The target is the cell division protein ZapB from a Nitrospinota bacterium, possibly a single domain of it, and the binder is a nanobody. The site lies on the target's helices and combines a cluster of arginines with a largely nonpolar patch.

Target sequence: MESRVMELSAKVEKLSRELTSTAKENARLRRLLASAEAMIKDISSGTHSGNGATGVRELTGQVEKLRHERKIIREKVSKMALMLEKVYRK

Starting nanobody: DVQLVESGGGLVQAGGSLGLSCAASGTIDSILDVGWYRQAPGKQREMVATSLSASFIIYADSAKGRFTISRDNAKNTVYLQMNSLKPEDTAVYYCNYEVRLRSGRVTDYWGQGTQVTVSS

Here is the predicted structure of the unmutated complex.
């Protein structure tokens, strides 16, 4: 009984640390996507001078990479949150 | 489409308190994380607080013990209570709703921002 409680507590603590780290990475991706999408919108609207079509293509490629990373990280966050929910749910 | 409206920003003296709110209009079916970010002049936007669920909340180290995020799901509103404010908290504060679209794609809605200025 006591040993099982200590094992569960250790697993919860580790999972909580991993969730926190992964959620912070998701927040970083969220920031980067917002910045890249804003730049694309500004360039596409003609707000900035320069190499519009080439710049949009480059930024669009970066957004695609970030969205892919975001999808992977989101799945990890959701899985860890579900695991913690199962531990606490009664 | 979803629109986010932040309110509650303003000028406050150091040591004071402010409460921010962010109301989401429209129907939001698959809400994931909801949170608050801030951007100070000359700095990158940073996470302040993120609610993954009612039980799992992440705060930036700079916010721990001073700031509290909360939700009112009936009103589709998220709040940030800020206490013991410091001049370093001066920034534009943005709310964020992370959603999963029917396609499975994860995307964000951001507010326009509300200015918080903390004077010494």
């Amino acid at each position: 009984m006591e040993s099982r409680v200590m094992e569960l507590s250790a697993k919860v603590e580790k999972l909580s640390r991993e969730l926190t780290s992964t959620a912070k990475e998701n927040a970083r991706l969220r920031r980067l996507l917002a910045s890249a999408e804003a730049m694309i919108k500004d360039i596409s609207s003609g707000t900035h001078s320069g190499n519009g079509a080439t710049g949009v293509r480059e930024l669009t490629g970066q957004v695609e990479k970030l969205r892919h990373e975001r999808k992977i990280i989101r799945e990890k966050v959701s899985k860890m949150a579900l695991m913690l929910e199962k531990v606490y749910r009664k | 489409d979803v629109q986010l409206v932040e309110s509650g920003g303003g000028l406050v003296q150091a040591g004071g308190s402010l409460g921010l709110s962010c109301a989401a209009s429209g129907t939001i079916d698959s809400i994931l994380d909801v949170g608050w970010y801030r951007q100070a002049p000359g700095k990158q936007r940073e996470m302040v607080a993120t609610s993954l669920s009612a039980s799992f909340i992440i705060y930036a180290d700079s916010a721990k013990g001073r700031f509290t995020i909360s939700r009112d799901n009936a009103k589709n509103t998220v709040y940030l209570q800020m206490n013991s404010l410091k001049p370093e908290d001066t920034a534009v504060y943005y709310c964020n709703y992370e959603v999963r679209l029917r396609s499975g794609r994860v995307t964000d809605y951001w507010g326009q921002g509300t200015q918080v200025t903390v004077s010494s």

Residues are numbered sequentially along each chain, not by an antibody scheme. All structures and outcomes here are computed, and none has been measured in a laboratory.

In the starting model, the nanobody's Asp33, Glu98 and Asp108 form salt bridges within the target's cluster of Arg30, Arg70 and Arg74. Its CDR2 loop lies against the patch around target Leu19, Ala23 and Leu84. Each mutant is made from the best design so far, called the working design, and is compared with it.

The first mutant has tyrosine in place of Ile58, a CDR2 residue that rests on target Thr20. Predicted binding is greatly reduced, and isoleucine stays. The mutant cannot be placed reliably on the target, so its contacts are unknown. The larger, rigid ring may not fit where isoleucine meets the helix.

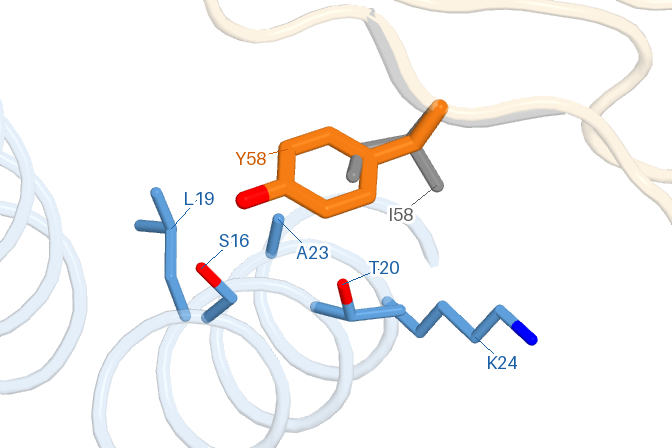
Tyrosine (orange) in place of Ile58 (gray), laid onto the earlier design's pose, with target Ser16, Leu19, Thr20, Ala23 and Lys24 in blue. Here and below, any dashes link polar atoms that lie close in one sampled model; only those that persist from model to model count as bonds in the text.

In CDR3, isoleucine is tried in place of Val106, which lies against target Arg70 and Arg74. This mutant is expected to be a stronger binder and becomes the working design. Isoleucine touches the same arginines. Each has a hydrocarbon stem beneath its charged tip, and the extra carbon probably covers those stems more fully.

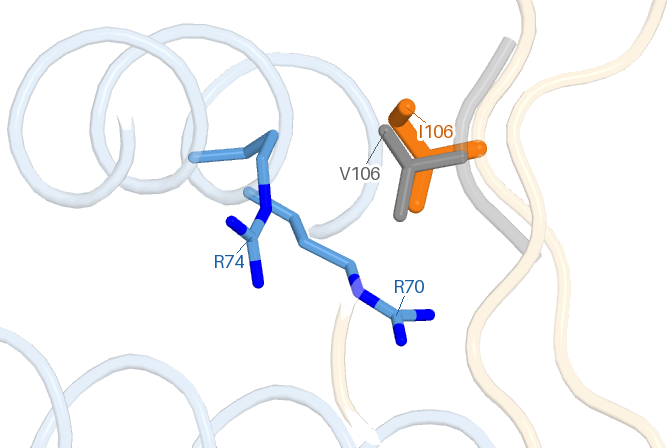
Isoleucine in place of Val106, with target Arg70 and Arg74.

The next mutant combines glutamine in place of Leu32, in CDR1, with threonine in place of Ile58. The leucine touches target Arg74, and the isoleucine now meets target Thr20 and Lys24. The calculation strongly disfavors the pair, which is dropped. No dependable bound arrangement emerges. Both substitutions make a nonpolar contact more polar, a plausible cost, but their effects cannot be separated.

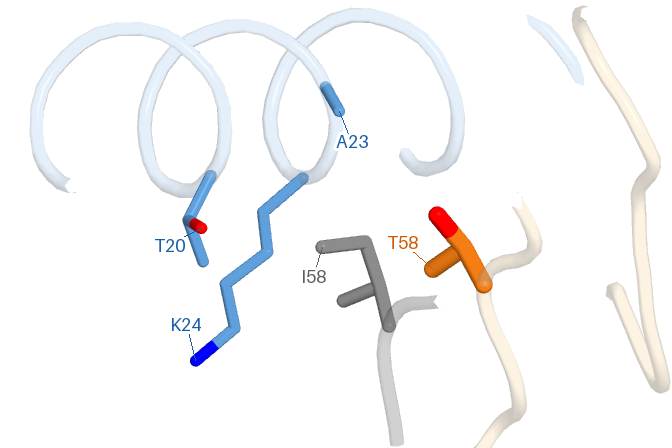
Threonine in place of Ile58, with target Thr20, Ala23 and Lys24.

Within CDR2, valine in place of Leu52 comes with glutamate in place of Tyr59. Leu52 sits against target Leu19 and Ala23, while Tyr59 only grazes target Lys24. Predicted binding is improved, and both substitutions are carried forward. Val52 lightly brushes target Leu19, Ala23, Val77 and Ala81, and Glu59 remains at the fringe of Lys24. Nearby, binder Phe56 trades target Tyr88 for Ser16, and binder Ile58 gains target Ala23. The loop may be settling more comfortably on the helix, though neither substitution can be credited alone.

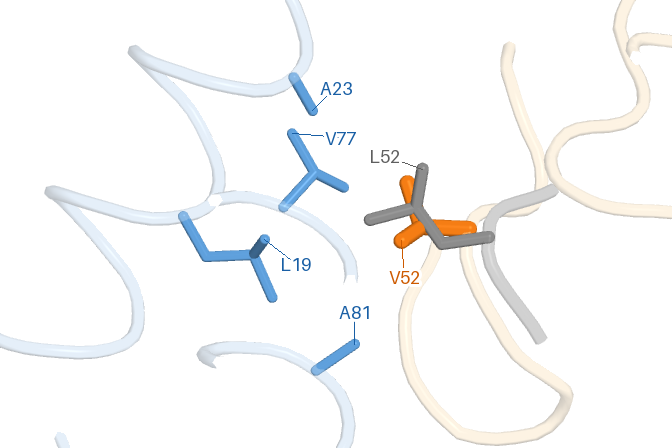
Valine in place of Leu52, with target Leu19, Ala23, Val77 and Ala81.

Phenylalanine in place of Leu32 is then paired with isoleucine in place of Thr107. The leucine leans on target Arg74, and the CDR3 threonine scarcely reaches target Arg70. The combination is predicted to be very damaging and is discarded. Both new residues keep the old contacts, but binder Arg45 and Asn96 lose their packing against target Arg31 and Arg30, respectively. Added bulk at either position may shift the nanobody on the helix.

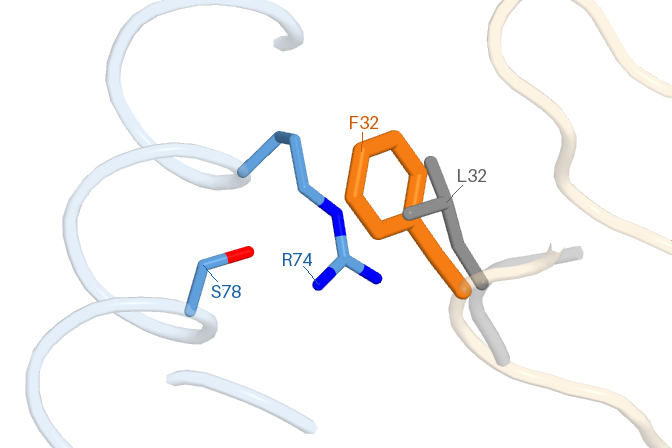
Phenylalanine in place of Leu32, with target Arg74 and Ser78.

At the base of CDR3, phenylalanine is put in place of Asn96, which lies against target Arg30 and forms a hydrogen bond with it. The substitution is favored by the calculation and joins the working design. Phe96 keeps the packing without the hydrogen bond. In the binder's framework, Tyr37 gains a hydrogen bond to the backbone of target Ala27, while Arg45 lets go of target Arg31. An aromatic face is a good partner for arginine's stem and flat, charged head, which may outweigh the lost bonds.

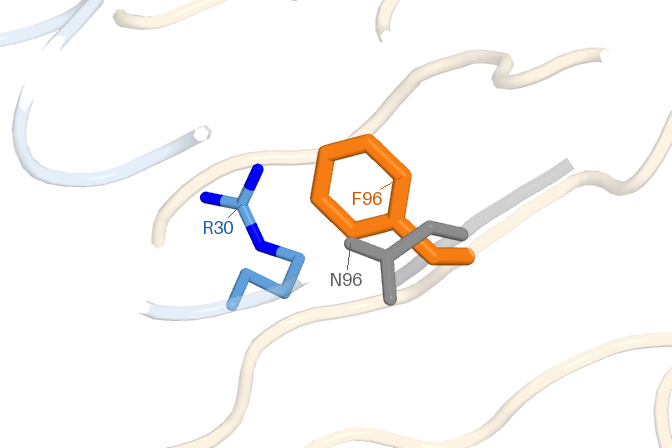
Phenylalanine in place of Asn96, with target Arg30.

Another mutant carries glutamate in place of Asp33 and aspartate in place of Arg105. Asp33, in CDR1, forms salt bridges with target Arg30 and Arg74, while Arg105, in CDR3, sits near the like charge of target Arg67. Predicted binding is essentially unchanged, and neither substitution is kept. Glu33 retains both bridges and adds packing against Arg74, and Asp105 pairs with target Lys71. The extra salt bridge may be worth little in competition with water, or the two changes may offset each other.

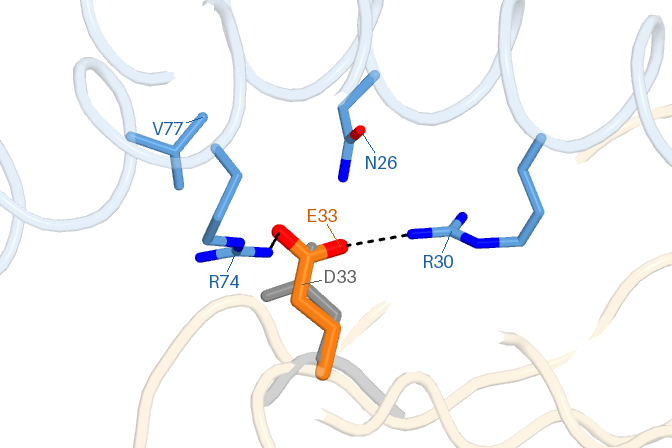
Glutamate in place of Asp33, with target Asn26, Arg30, Arg74 and Val77.

Tyrosine in place of Phe96 adds a hydroxyl to the ring that rests on target Arg30. The result is expected to be a weaker binder, so phenylalanine remains. Tyr96 keeps the packing and adds a hydrogen bond to Arg30, but binder Phe56 moves off target Ser16 and Thr20 and onto Tyr88. Accommodating the hydroxyl may displace the nanobody enough to cost more than the bond returns.

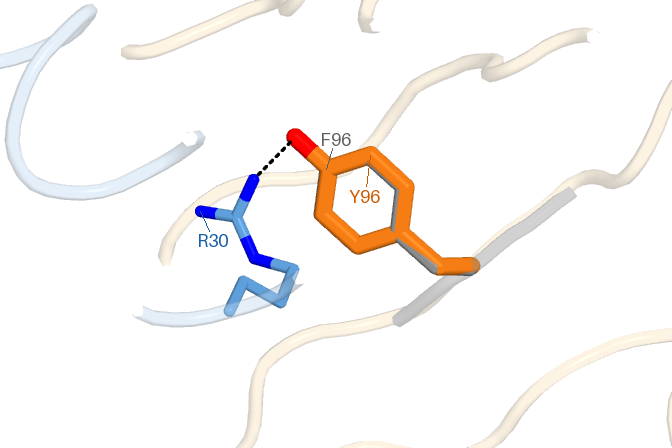
Tyrosine in place of Phe96, with target Arg30.

Further along CDR3, tyrosine goes in place of Glu98. This glutamate forms a hydrogen bond with target Asn26 and salt bridges with Arg30, Arg70 and Arg74, and it also lies along Arg70. Predicted binding is sharply reduced, and the mutant is set aside. The calculation finds no trustworthy placement for it. A bulky neutral ring probably cannot stand in for a carboxylate in the middle of so much positive charge.

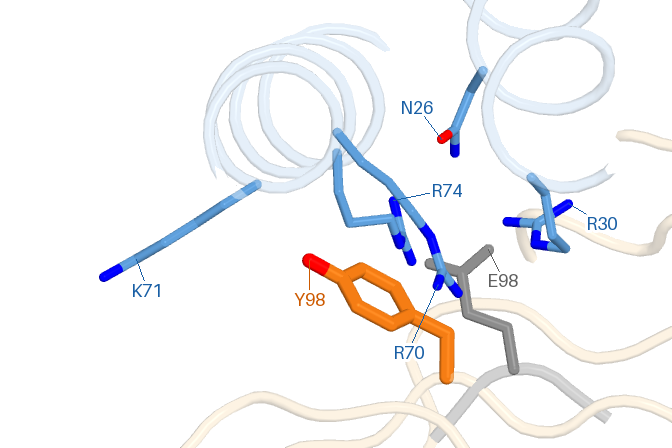
Tyrosine in place of Glu98, with target Asn26, Arg30, Arg70, Lys71 and Arg74.

Aspartate in place of Ser55 alters a CDR2 residue that makes only glancing contact with target Tyr88. It is predicted to be tolerated, with no clear gain, and serine stays. Asp55 forms a salt bridge with target Arg89. At the rim of the site, such a pair may do little more than repay the cost of drawing water away from both charges.

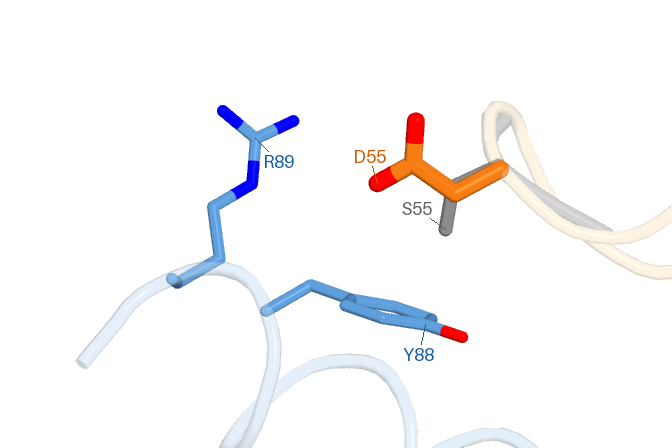
Aspartate in place of Ser55, with target Tyr88 and Arg89.

The neighboring position receives glutamine in place of Phe56, whose ring spans target Ser16, Leu19, Thr20 and Leu84. The calculation disfavors this mutant, and it is not kept. Gln56 still reaches the leucines but loses Ser16 and Thr20. A narrower, polar side chain seems a poorer cover for this patch.

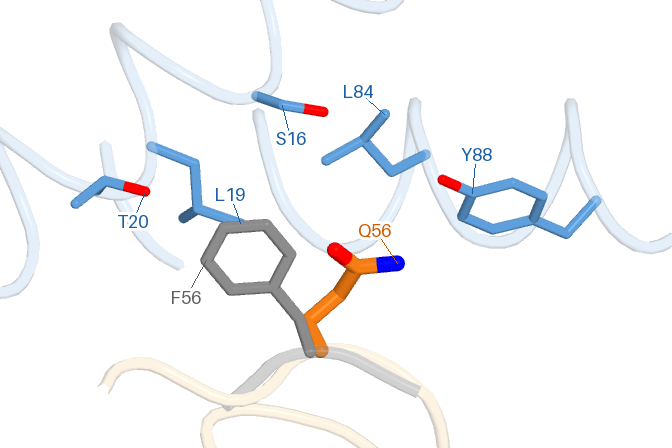
Glutamine in place of Phe56, with target Ser16, Leu19, Thr20, Leu84 and Tyr88.

Two substitutions in CDR3 preserve charge: aspartate in place of Glu98 and lysine in place of Arg100. Glu98 engages target Asn26 and the whole arginine cluster, and Arg100 lies close to target Arg74. This mutant is expected to be a much weaker binder and is dropped. Asp98 bridges to Arg30 and Arg70 but loses Asn26 and Arg74, while Lys100 makes no lasting contact. Binder Phe56 also leaves target Ser16 and Thr20. Aspartate's shorter reach is the likely cause, although the lysine may contribute.

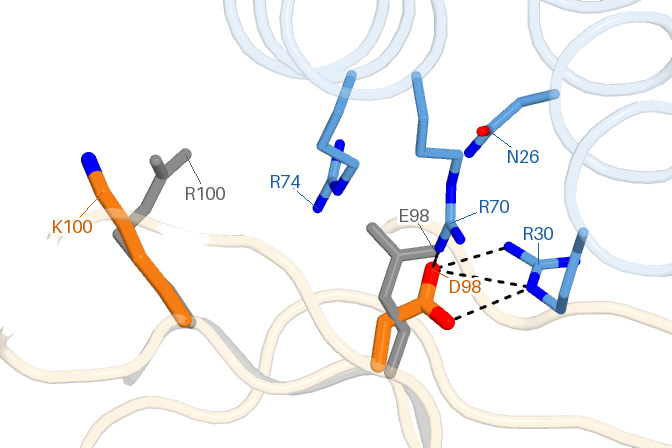
Aspartate in place of Glu98 and lysine in place of Arg100, with target Asn26, Arg30, Arg70 and Arg74.

Methionine in place of Phe96 exchanges the ring lying on target Arg30 for a flexible nonpolar chain. Predicted binding is reduced, and the working design stands. Met96 still touches Arg30, and binder Arg45 recovers its backbone hydrogen bond with target Arg31. These contacts do not explain the decline, but it suggests that the flat aromatic face matters beyond its nonpolar character.

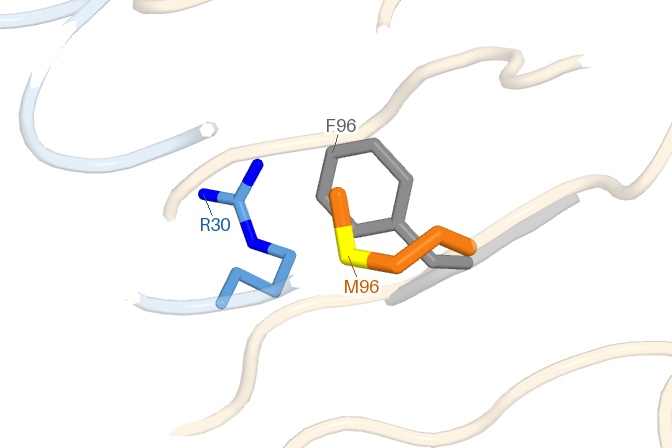
Methionine in place of Phe96, with target Arg30.

In CDR1, lysine is introduced in place of Leu32, the residue leaning on target Arg74. The calculation shows no real preference, so leucine is retained. Lys32 also lies against Arg74. Binder Asp33 gains a hydrogen bond to target Asn26, while binder Glu98 loses its packing against target Arg70. Lysine's hydrocarbon chain can presumably do leucine's job while its charged tip points toward water.

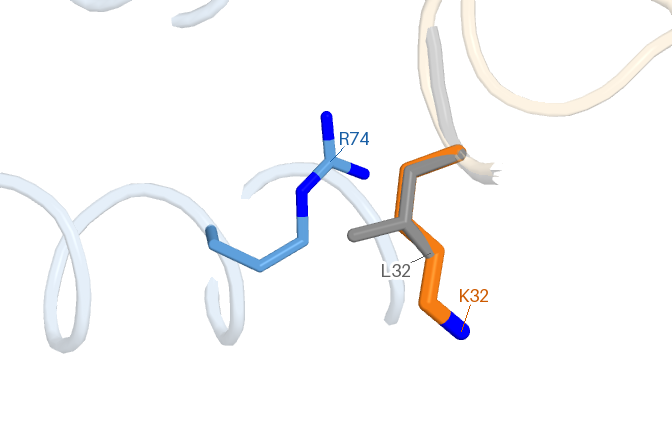
Lysine in place of Leu32, with target Arg74.

With leucine in place of Phe56, a branched nonpolar group replaces the ring over target Ser16, Leu19, Thr20 and Leu84. The substitution is predicted to be damaging and is not adopted. Of these partners, Leu56 holds only Leu19. Taken with the glutamine mutant, this suggests that the patch calls for breadth that neither smaller side chain supplies.

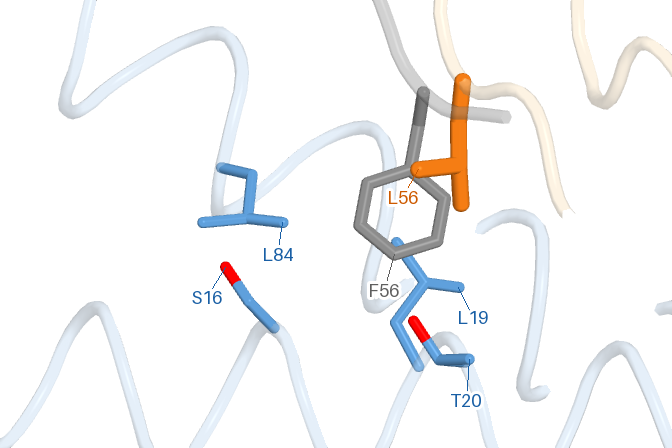
Leucine in place of Phe56, with target Ser16, Leu19, Thr20 and Leu84.

Tryptophan in place of Phe56 enlarges the ring that covers those same target residues. Predicted binding is about unchanged, and phenylalanine stays. Trp56 contacts target Ser16, Leu19 and Leu84, though not Thr20. Either aromatic side chain appears wide enough to span the patch, and the extra size brings no evident benefit.

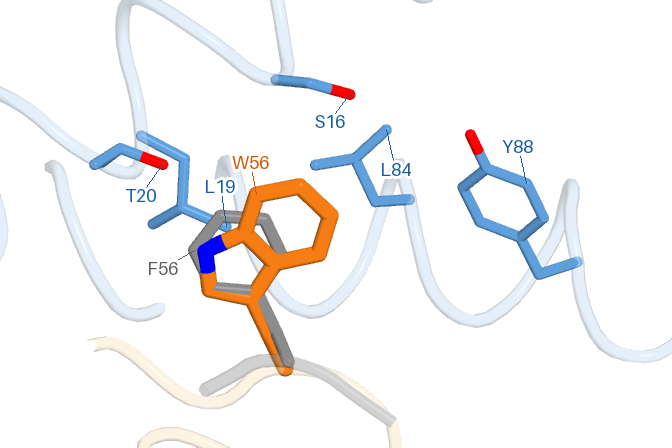
Tryptophan in place of Phe56, with target Ser16, Leu19, Thr20, Leu84 and Tyr88.

Glutamate in place of Phe96 puts a negative charge where the ring meets target Arg30. This mutant is strongly disfavored by the calculation and is discarded. Glu96 both lies against Arg30 and forms a salt bridge with it. Binder Tyr37 loses its hydrogen bond to the backbone of target Ala27, and binder Arg45 regains its bond with target Arg31. The binder's Asp33, Glu98 and Asp108 already pair with Arg30, so another carboxylate probably crowds like charges together while giving up the aromatic contact.

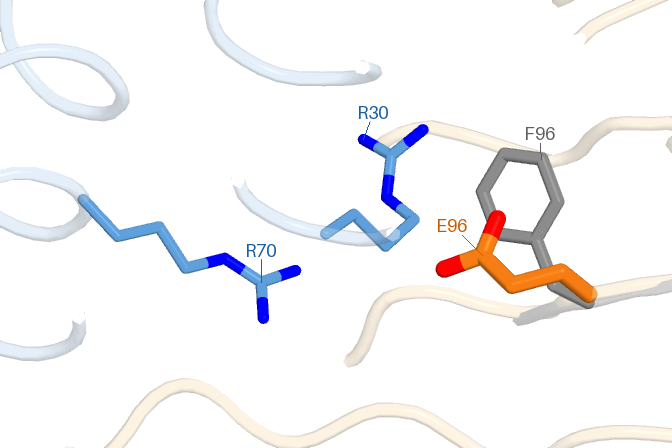
Glutamate in place of Phe96, with target Arg30 and Arg70.

Lysine in place of Arg105 changes the shape of the positive side chain near target Arg67. Predicted binding is much the same, and arginine is kept. Lys105 remains close to Arg67, so any repulsion between the two positions presumably persists.

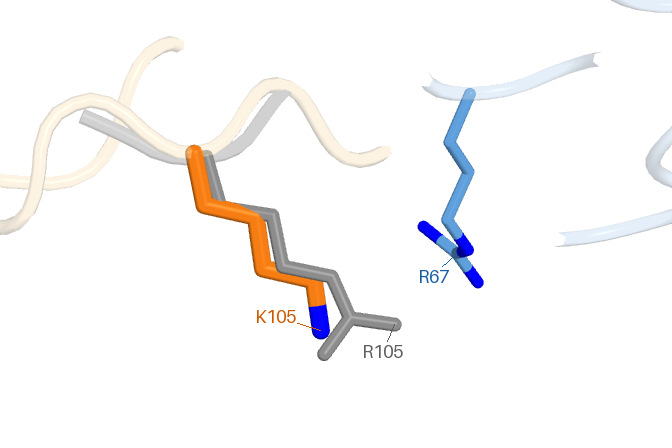
Lysine in place of Arg105, with target Arg67.

The best design overall has valine in place of Leu52, glutamate in place of Tyr59, phenylalanine in place of Asn96 and isoleucine in place of Val106. Its interface is modelled with confidence, and it is expected to be a much stronger binder than the starting nanobody.

Final sequence: DVQLVESGGGLVQAGGSLGLSCAASGTIDSILDVGWYRQAPGKQREMVATSVSASFIIEADSAKGRFTISRDNAKNTVYLQMNSLKPEDTAVYYCFYEVRLRSGRITDYWGQGTQVTVSS

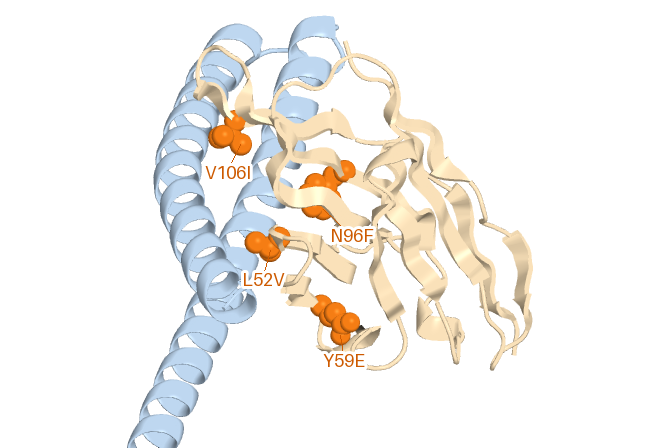
The whole final complex, with the target in pale blue, the nanobody in pale orange and the side chains that differ from the start as orange spheres.

The predictions favor a binder that meets this target's arginines with both charge and packing. Binder Asp33, Glu98 and Asp108 supply the charge for target Arg30, Arg70 and Arg74, and position 98 appears to need the full reach of glutamate. Around these acids, the preferred side chains are nonpolar: phenylalanine at 96 against Arg30, and isoleucine at 106 against Arg70 and Arg74. The binder's framework residues Tyr37, Met47 and Trp110 line the target helix from Ala27 to Ala34. On the nonpolar patch, the predictions favor a broad aromatic ring at binder position 56 and isoleucine at 58, with Val52 and Glu59 supported only as a pair.

The calculations argue against smaller, nonaromatic residues at 56, tyrosine at 58 or 98, and tyrosine, methionine or glutamate in place of Phe96. They also disfavor making positions 32 and 58 polar together, or enlarging 32 and 107 together, although 32 accepts lysine. Mutants with new salt bridges at the rim, from positions 55 or 105, show no predicted gain. At this site, an added polar bond seems to be worth less than keeping the central acids in place and the surrounding surfaces closely packed.